Nanobody design against a DUF1840 domain-containing protein

The site on this DUF1840 domain-containing protein from Pseudomonadota poses a problem of mixed chemistry: a binder must cover aliphatic side chains while accommodating the charges, hydroxyls and exposed backbone beside them. All structures and effects on binding were computed rather than measured.

Target sequence: MLVKFDSHVGSFSMFGETAETLLHMMGHSGTIPSAILAEDIPAALARLEQAVAVAPDPPEADDDDEDPEKKSPVSLRQRAFPLIELLRRAAEGGHSVTWSKA

Starting nanobody: EVQLVESGGGLVQAGGSLGLSCSASGLTISRYIMGWYRQAPGKQREFVARITSDGSTMYADTVKGRFTISRDNAKNTVYLQMNSLKPEDTAVYYCSSERFLQPPYWGQGTLVTVSS

Structure prediction before any mutation:
Amino acid sequence: MLVKFDSHVGSFSMFGETAETLLHMMGHSGTIPSAILAEDIPAALARLEQAVAVAPDPPEADDDDEDPEKKSPVSLRQRAFPLIELLRRAAEGGHSVTWSKA
Amino acid sequence: EVQLVESGGGLVQAGGSLGLSCSASGLTISRYIMGWYRQAPGKQREFVARITSDGSTMYADTVKGRFTISRDNAKNTVYLQMNSLKPEDTAVYYCSSERFLQPPYWGQGTLVTVSS
Repeated sequence: MLVKFDSHVGSFSMFGETAETLLHMMGHSGTIPSAILAEDIPAALARLEQAVAVAPDPPEADDDDEDPEKKSPVSLRQRAFPLIELLRRAAEGGHSVTWSKA
Repeated sequence: EVQLVESGGGLVQAGGSLGLSCSASGLTISRYIMGWYRQAPGKQREFVARITSDGSTMYADTVKGRFTISRDNAKNTVYLQMNSLKPEDTAVYYCSSERFLQPPYWGQGTLVTVSS
């Protein structure tokens, strides 16, 4: 399942499992579809940035792994980057961010 | 004290239309995400629609294209226009207000019955 994050300042999509994780990290219930108001974004962003900074890195792919496309261990912080940037731009512009199934 | 008071519920025939209102006091709706939920007998309360302070709207798939949420900040009131009503739309409809890191507020509900 893909989740689309949308605002007047841009949009992007990510896998739903990652989206729910990041929504919970920022302090939201994780309900889809839902939204955050611009004036609440600074608090949510602070929570999200703190949570991803201390999140453990994924383990390196093992040579025994049957799927070599999974050899690129992308950290949660790297996966969170598009959301962090959308949230930052939305707060600066005074816009809400919404999310829904893509 | 926050109060959300729904009105406009009633009996309507399938295919008909009905407009619901939610009058708020004790909060300013322009500072909240306002929404509508519904609960049919014996079922869990389910999401129907939300509207943000900047006017973005979200709908459950089951009502998309038939229902329209709107707001009037001057009257501190939220509306739900329901068109092309079906018997499965029968439920108690609740107005909600939500804000980040705060528990939601709920109204008492208004009953909508759609007869075949």

Numbering runs sequentially along each chain, not by an antibody scheme. Every step edited the nanobody, starting from the best design so far and being compared with it.

The first step changed Asp54 to Asn in CDR2, where the aspartate hydrogen-bonded to the backbone and side chain of target Ser96. Predicted affinity decreased sharply. No reliable complex emerged, but the neutral amide may have been a poorer acceptor for those bonds than the carboxylate.

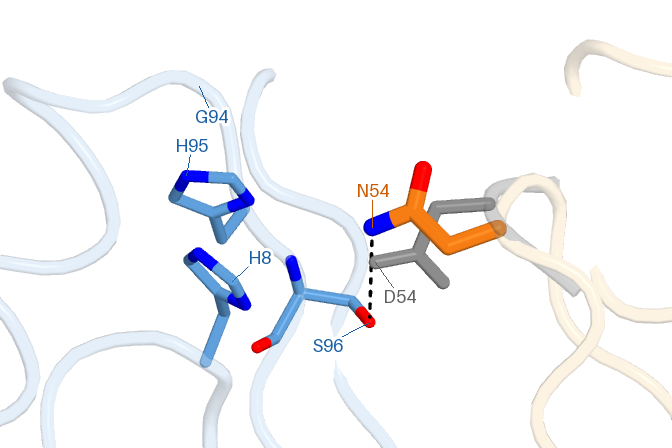
Asp54 to Asn near target His95 and Ser96, with the old side chain gray, the new one orange and target residues blue. Each close-up shows one of several predicted models, with close polar atoms joined by dashes; the description keeps to bonds found in a majority of the models.

The next step combined Ile33 to Tyr with Met58 to Phe. Ile33 in CDR1 lay against target Ala35 and Leu37, and Met58 in CDR2 against target Pro33, Ser34, Ala35 and Thr98. A large decrease in predicted affinity followed, and the binding geometry became uncertain. Either rigid ring could have crowded the target's strands.

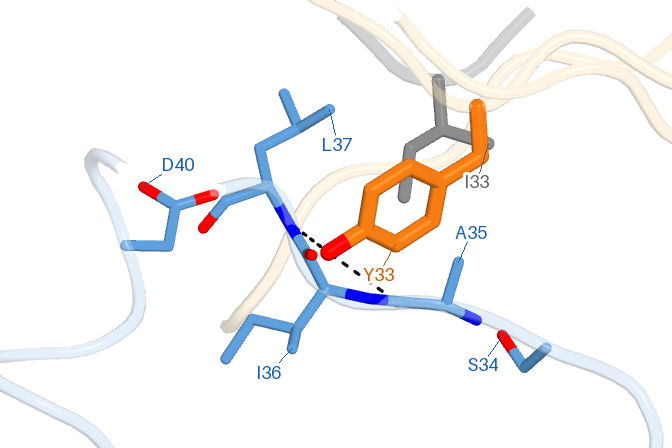
Ile33 to Tyr beside target Ala35 and Leu37.

Thr52 to Ser altered a CDR2 residue resting on target Leu37 and Ser96. Predicted affinity fell steeply. The nanobody could not be placed with confidence, though threonine's methyl group plausibly supplied packing or steadied the loop.

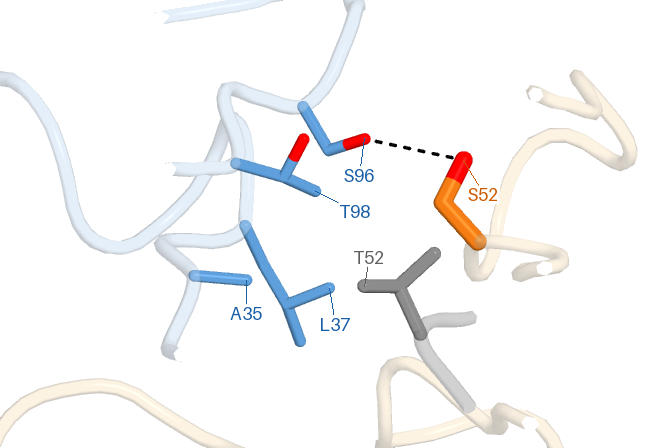
Thr52 to Ser beside target Leu37 and Ser96.

In CDR3, Arg99 to Gln was paired with Leu101 to Phe. The arginine formed salt bridges with target Glu39 and Asp40, and the leucine touched target Arg47. Predicted affinity decreased. Phe101 reached target Gly27, Asp40, Ala43, Ala44 and Arg47, but Gln99 made no lasting contact and some CDR2 contacts were lost. Losing the charge pairing may have outweighed the broader packing, although the edits were not separated.

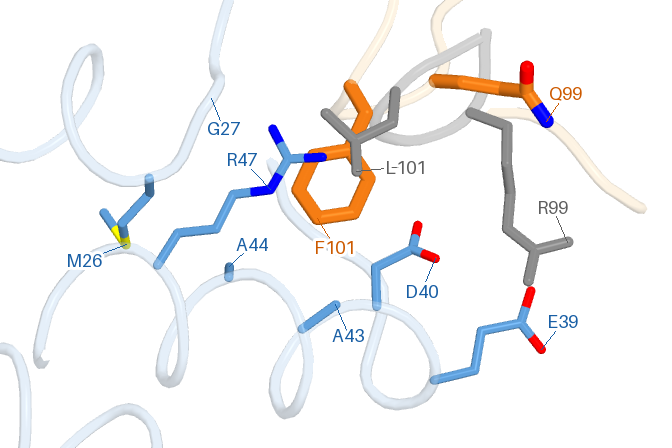
Arg99 to Gln and Leu101 to Phe near target Glu39, Asp40 and Arg47.

Arg50 to Asn replaced a CDR2 side chain that hydrogen-bonded to the backbone of target Pro33 and leaned on Ser34. The edit lowered predicted affinity. Asn50 only grazed those residues, and binder Thr52, Met58 and Arg99 lost some packing. A short polar group apparently covered this patch poorly.

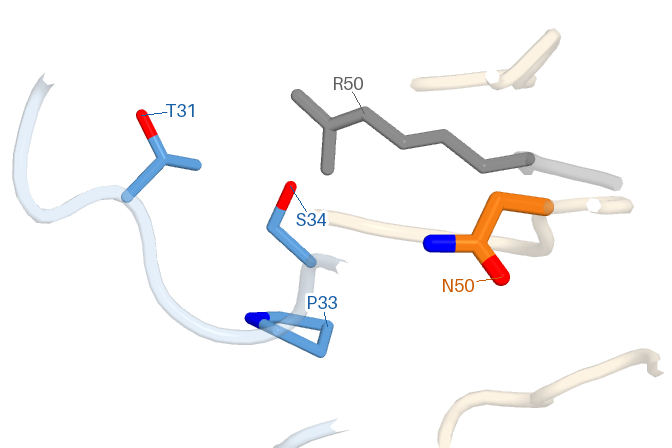
Arg50 to Asn beside target Pro33 and Ser34.

Phe100 in CDR3 sat among target Met26, Gly27, Ile36, Asp40, Ala43 and Ala44. Changing Phe100 to Met greatly decreased predicted affinity. Methionine kept most of these neighbours but lost target Met26, suggesting that a flexible chain filled the space less well than a flat ring.

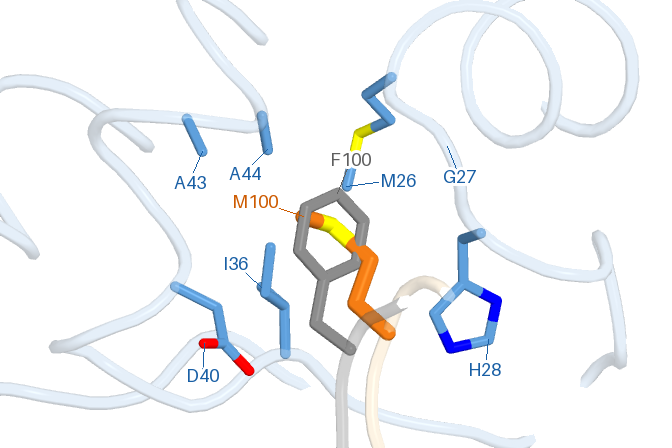
Phe100 to Met among target Met26, Ile36 and Ala44.

Glu98 to His changed a CDR3 residue that only brushed target Ser34. Predicted affinity dropped markedly, and no dependable binding mode was found. The light original contact did not explain so large a loss.

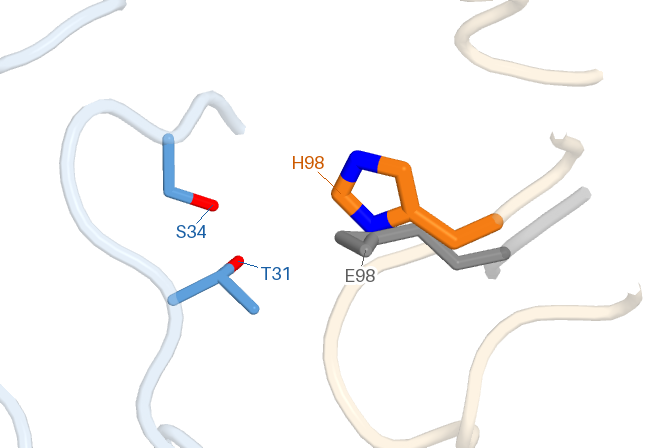
Glu98 to His near target Thr31 and Ser34.

Ser53 to Asn lengthened a CDR2 side chain in marginal contact with target Leu37. Predicted affinity increased, and this variant replaced the starting nanobody as the best design so far. Asn53 settled against that leucine, probably because its extra reach closed a gap.

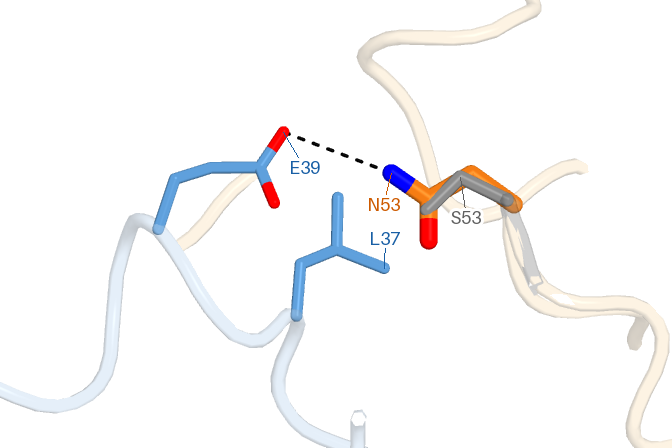
Ser53 to Asn near target Leu37 and Glu39.

Tyr32 to His and Ile33 to Phe were then made together in CDR1. The tyrosine skimmed target Leu37, while the isoleucine covered target Ala35 and Leu37. The pair caused a large decrease in predicted affinity and left the complex poorly defined. Both designs with a ring at position 33 had thus fared badly, hinting at limited room, but each carried another edit.

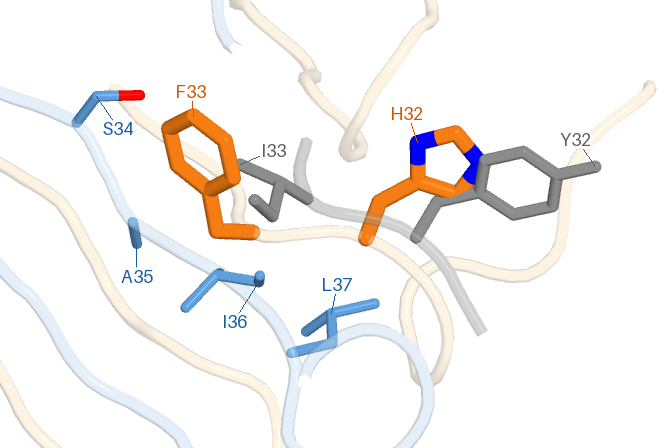
Tyr32 to His and Ile33 to Phe near target Ala35 and Leu37.

Thr52, by now resting on target Ser96 alone, was changed to Tyr. Predicted affinity decreased heavily, with no trustworthy placement of the binder. Together with the serine result, this suggested a close fit around a small, branched side chain.

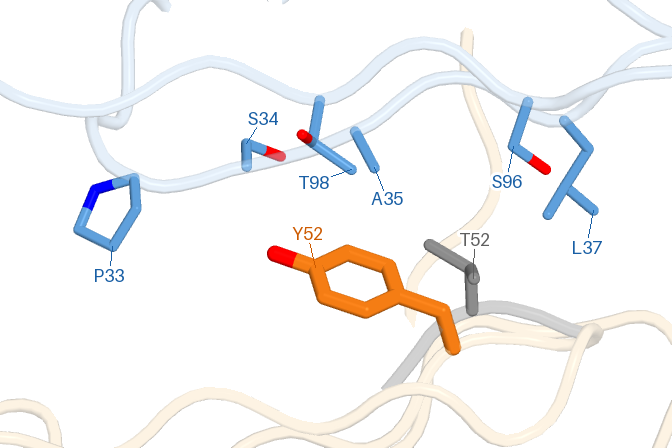
Thr52 to Tyr near target Leu37, Ser96 and Thr98.

Another step joined Arg31 to Tyr with Phe100 to Tyr. Arg31 in CDR1, initially salt-bridged to target Glu39, now only grazed that residue and Leu37; Phe100 still occupied the pocket around target Met26 and Ile36. Predicted affinity rose, and both edits were kept. Tyr31 scarcely reached target Leu37, whereas Tyr100 preserved the ring's packing and added a hydrogen bond to the backbone of target Met26. That bond was a plausible source of the gain, although neither edit was tested alone.

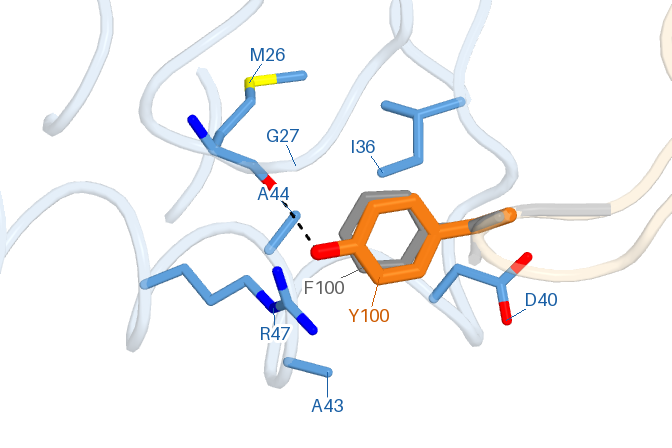
Phe100 to Tyr among target Met26, Ile36 and Ala44.

Tyr100 to Gln exchanged that packed, hydrogen-bonded ring for an amide. The result was a steep decrease in predicted affinity. Gln100 still bonded to the backbone of target Met26 and gained His28, but no longer packed against Met26, Ala43 or Ala44. The bond seemed insufficient without the ring.

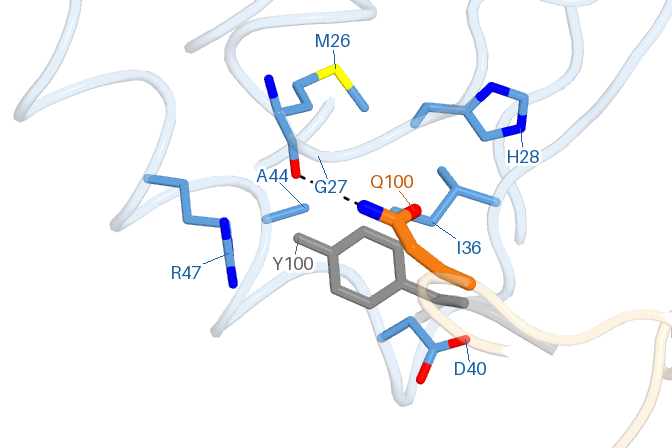
Tyr100 to Gln near target Met26, His28 and Ile36.

Asn53 to Ser restored the original residue where asparagine lay against target Leu37. Predicted affinity went down. The contact became faint again, supporting the inference that reach mattered here.

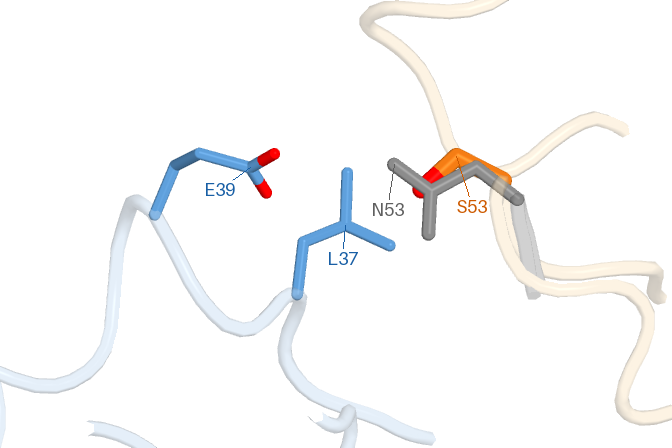
Asn53 to Ser near target Leu37 and Glu39.

Arg50 to Leu put a nonpolar group where arginine still bonded to the backbone of target Pro33 and touched Ser34. This increased predicted affinity, and the edit was carried forward. Leu50 gave up the bond but stayed against target Ser34, while binder Met58 traded target Ala35 for Trp99. Since asparagine had lost both bond and packing, nonpolar coverage appeared more valuable here than hydrogen bonding, perhaps also sparing the cost of burying a charge.

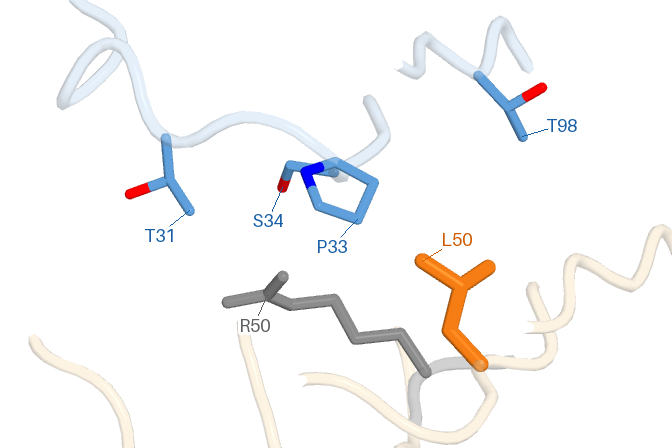
Arg50 to Leu beside target Pro33 and Ser34.

Tyr100 to Thr replaced the ring spanning target Met26, Ile36 and the Asp40 helix with a short, hydroxyl-bearing side chain. Predicted affinity fell far below that of the best design so far. Thr100 touched only target His28, Ile36 and Asp40 and lacked the backbone bond, probably leaving much of the pocket empty.

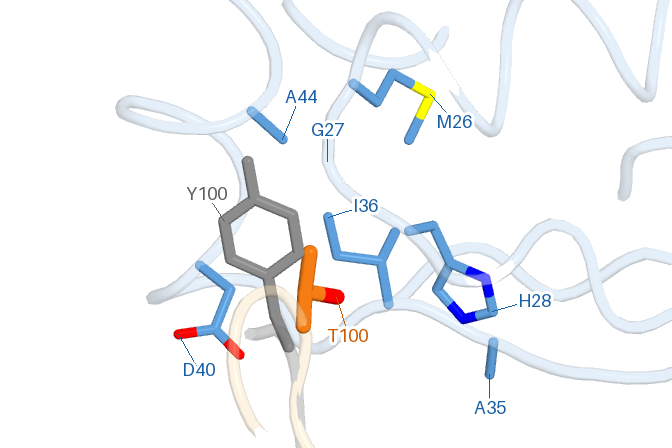
Tyr100 to Thr near target His28, Ile36 and Asp40.

Tyr31 to Leu altered a residue in glancing contact with target Leu37. Predicted affinity was essentially unchanged, so tyrosine stayed. Leucine made equally little contact, consistent with a peripheral position.

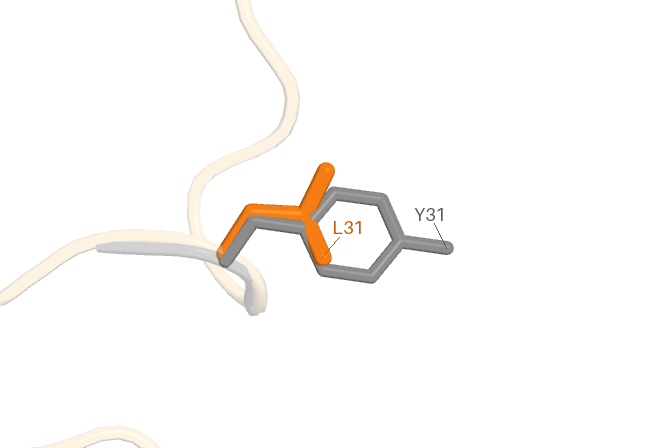
Tyr31 to Leu, with no target residue close enough to be drawn.

Tyr32 to Arg introduced a charge where tyrosine lightly touched target Leu37. Predicted affinity held about level, and the edit was not adopted. Arg32 likewise only skimmed that leucine, suggesting that this side chain contributed little directly.

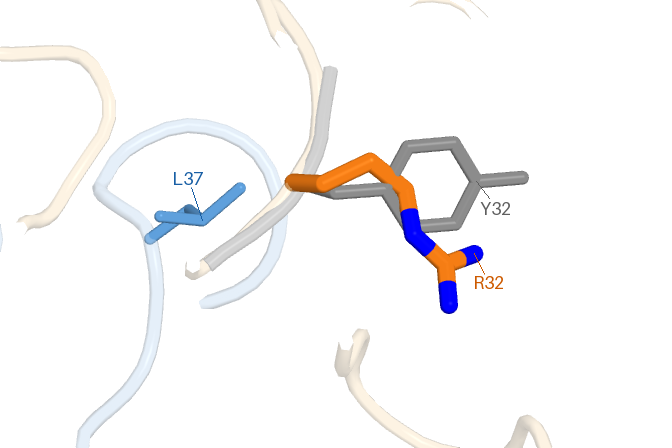
Tyr32 to Arg near target Leu37.

The best design overall carried Arg31 to Tyr, Arg50 to Leu, Ser53 to Asn and Phe100 to Tyr. Its predicted affinity was far above that of the starting nanobody, and its interface was modelled with confidence.

Final nanobody: EVQLVESGGGLVQAGGSLGLSCSASGLTISYYIMGWYRQAPGKQREFVALITNDGSTMYADTVKGRFTISRDNAKNTVYLQMNSLKPEDTAVYYCSSERYLQPPYWGQGTLVTVSS

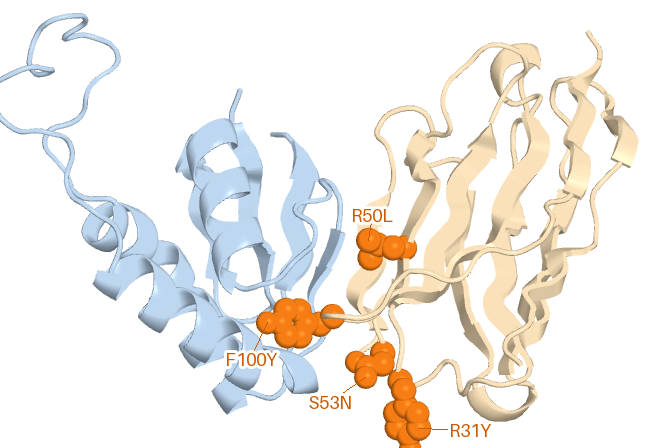
The whole final complex, with the target pale blue, the binder pale orange and the side chains that differ from the start as orange spheres.

In CDR3, the predictions favored an aromatic ring at position 100, with the retained tyrosine both filling the pocket and bonding to the backbone of target Met26. Beside it, binder Arg99 paired with target Asp40, Glu98 hydrogen-bonded to target Ser34, and Leu101 lay against target Gly27 and Arg47. In CDR2, they favored nonpolar Leu50 over target Ser34, compact Thr52 and acidic Asp54 at target Ser96, and Asn53 against target Leu37, where it also hydrogen-bonded to target Glu39 in the final model. Binder Ile33, Met58 and framework Phe47 completed the nonpolar cover along the target's strands and Pro33, while binder positions 31 and 32 appeared more permissive.

The predictions disfavored nonaromatic residues at binder position 100, a short polar residue at 50, a smaller or much larger one at 52, serine at 53, and the tested replacements of the carboxylates at 54 and 98. On the weaker evidence of paired edits, they also argued against rings at 33 or 58 and against removing the positive charge at 99.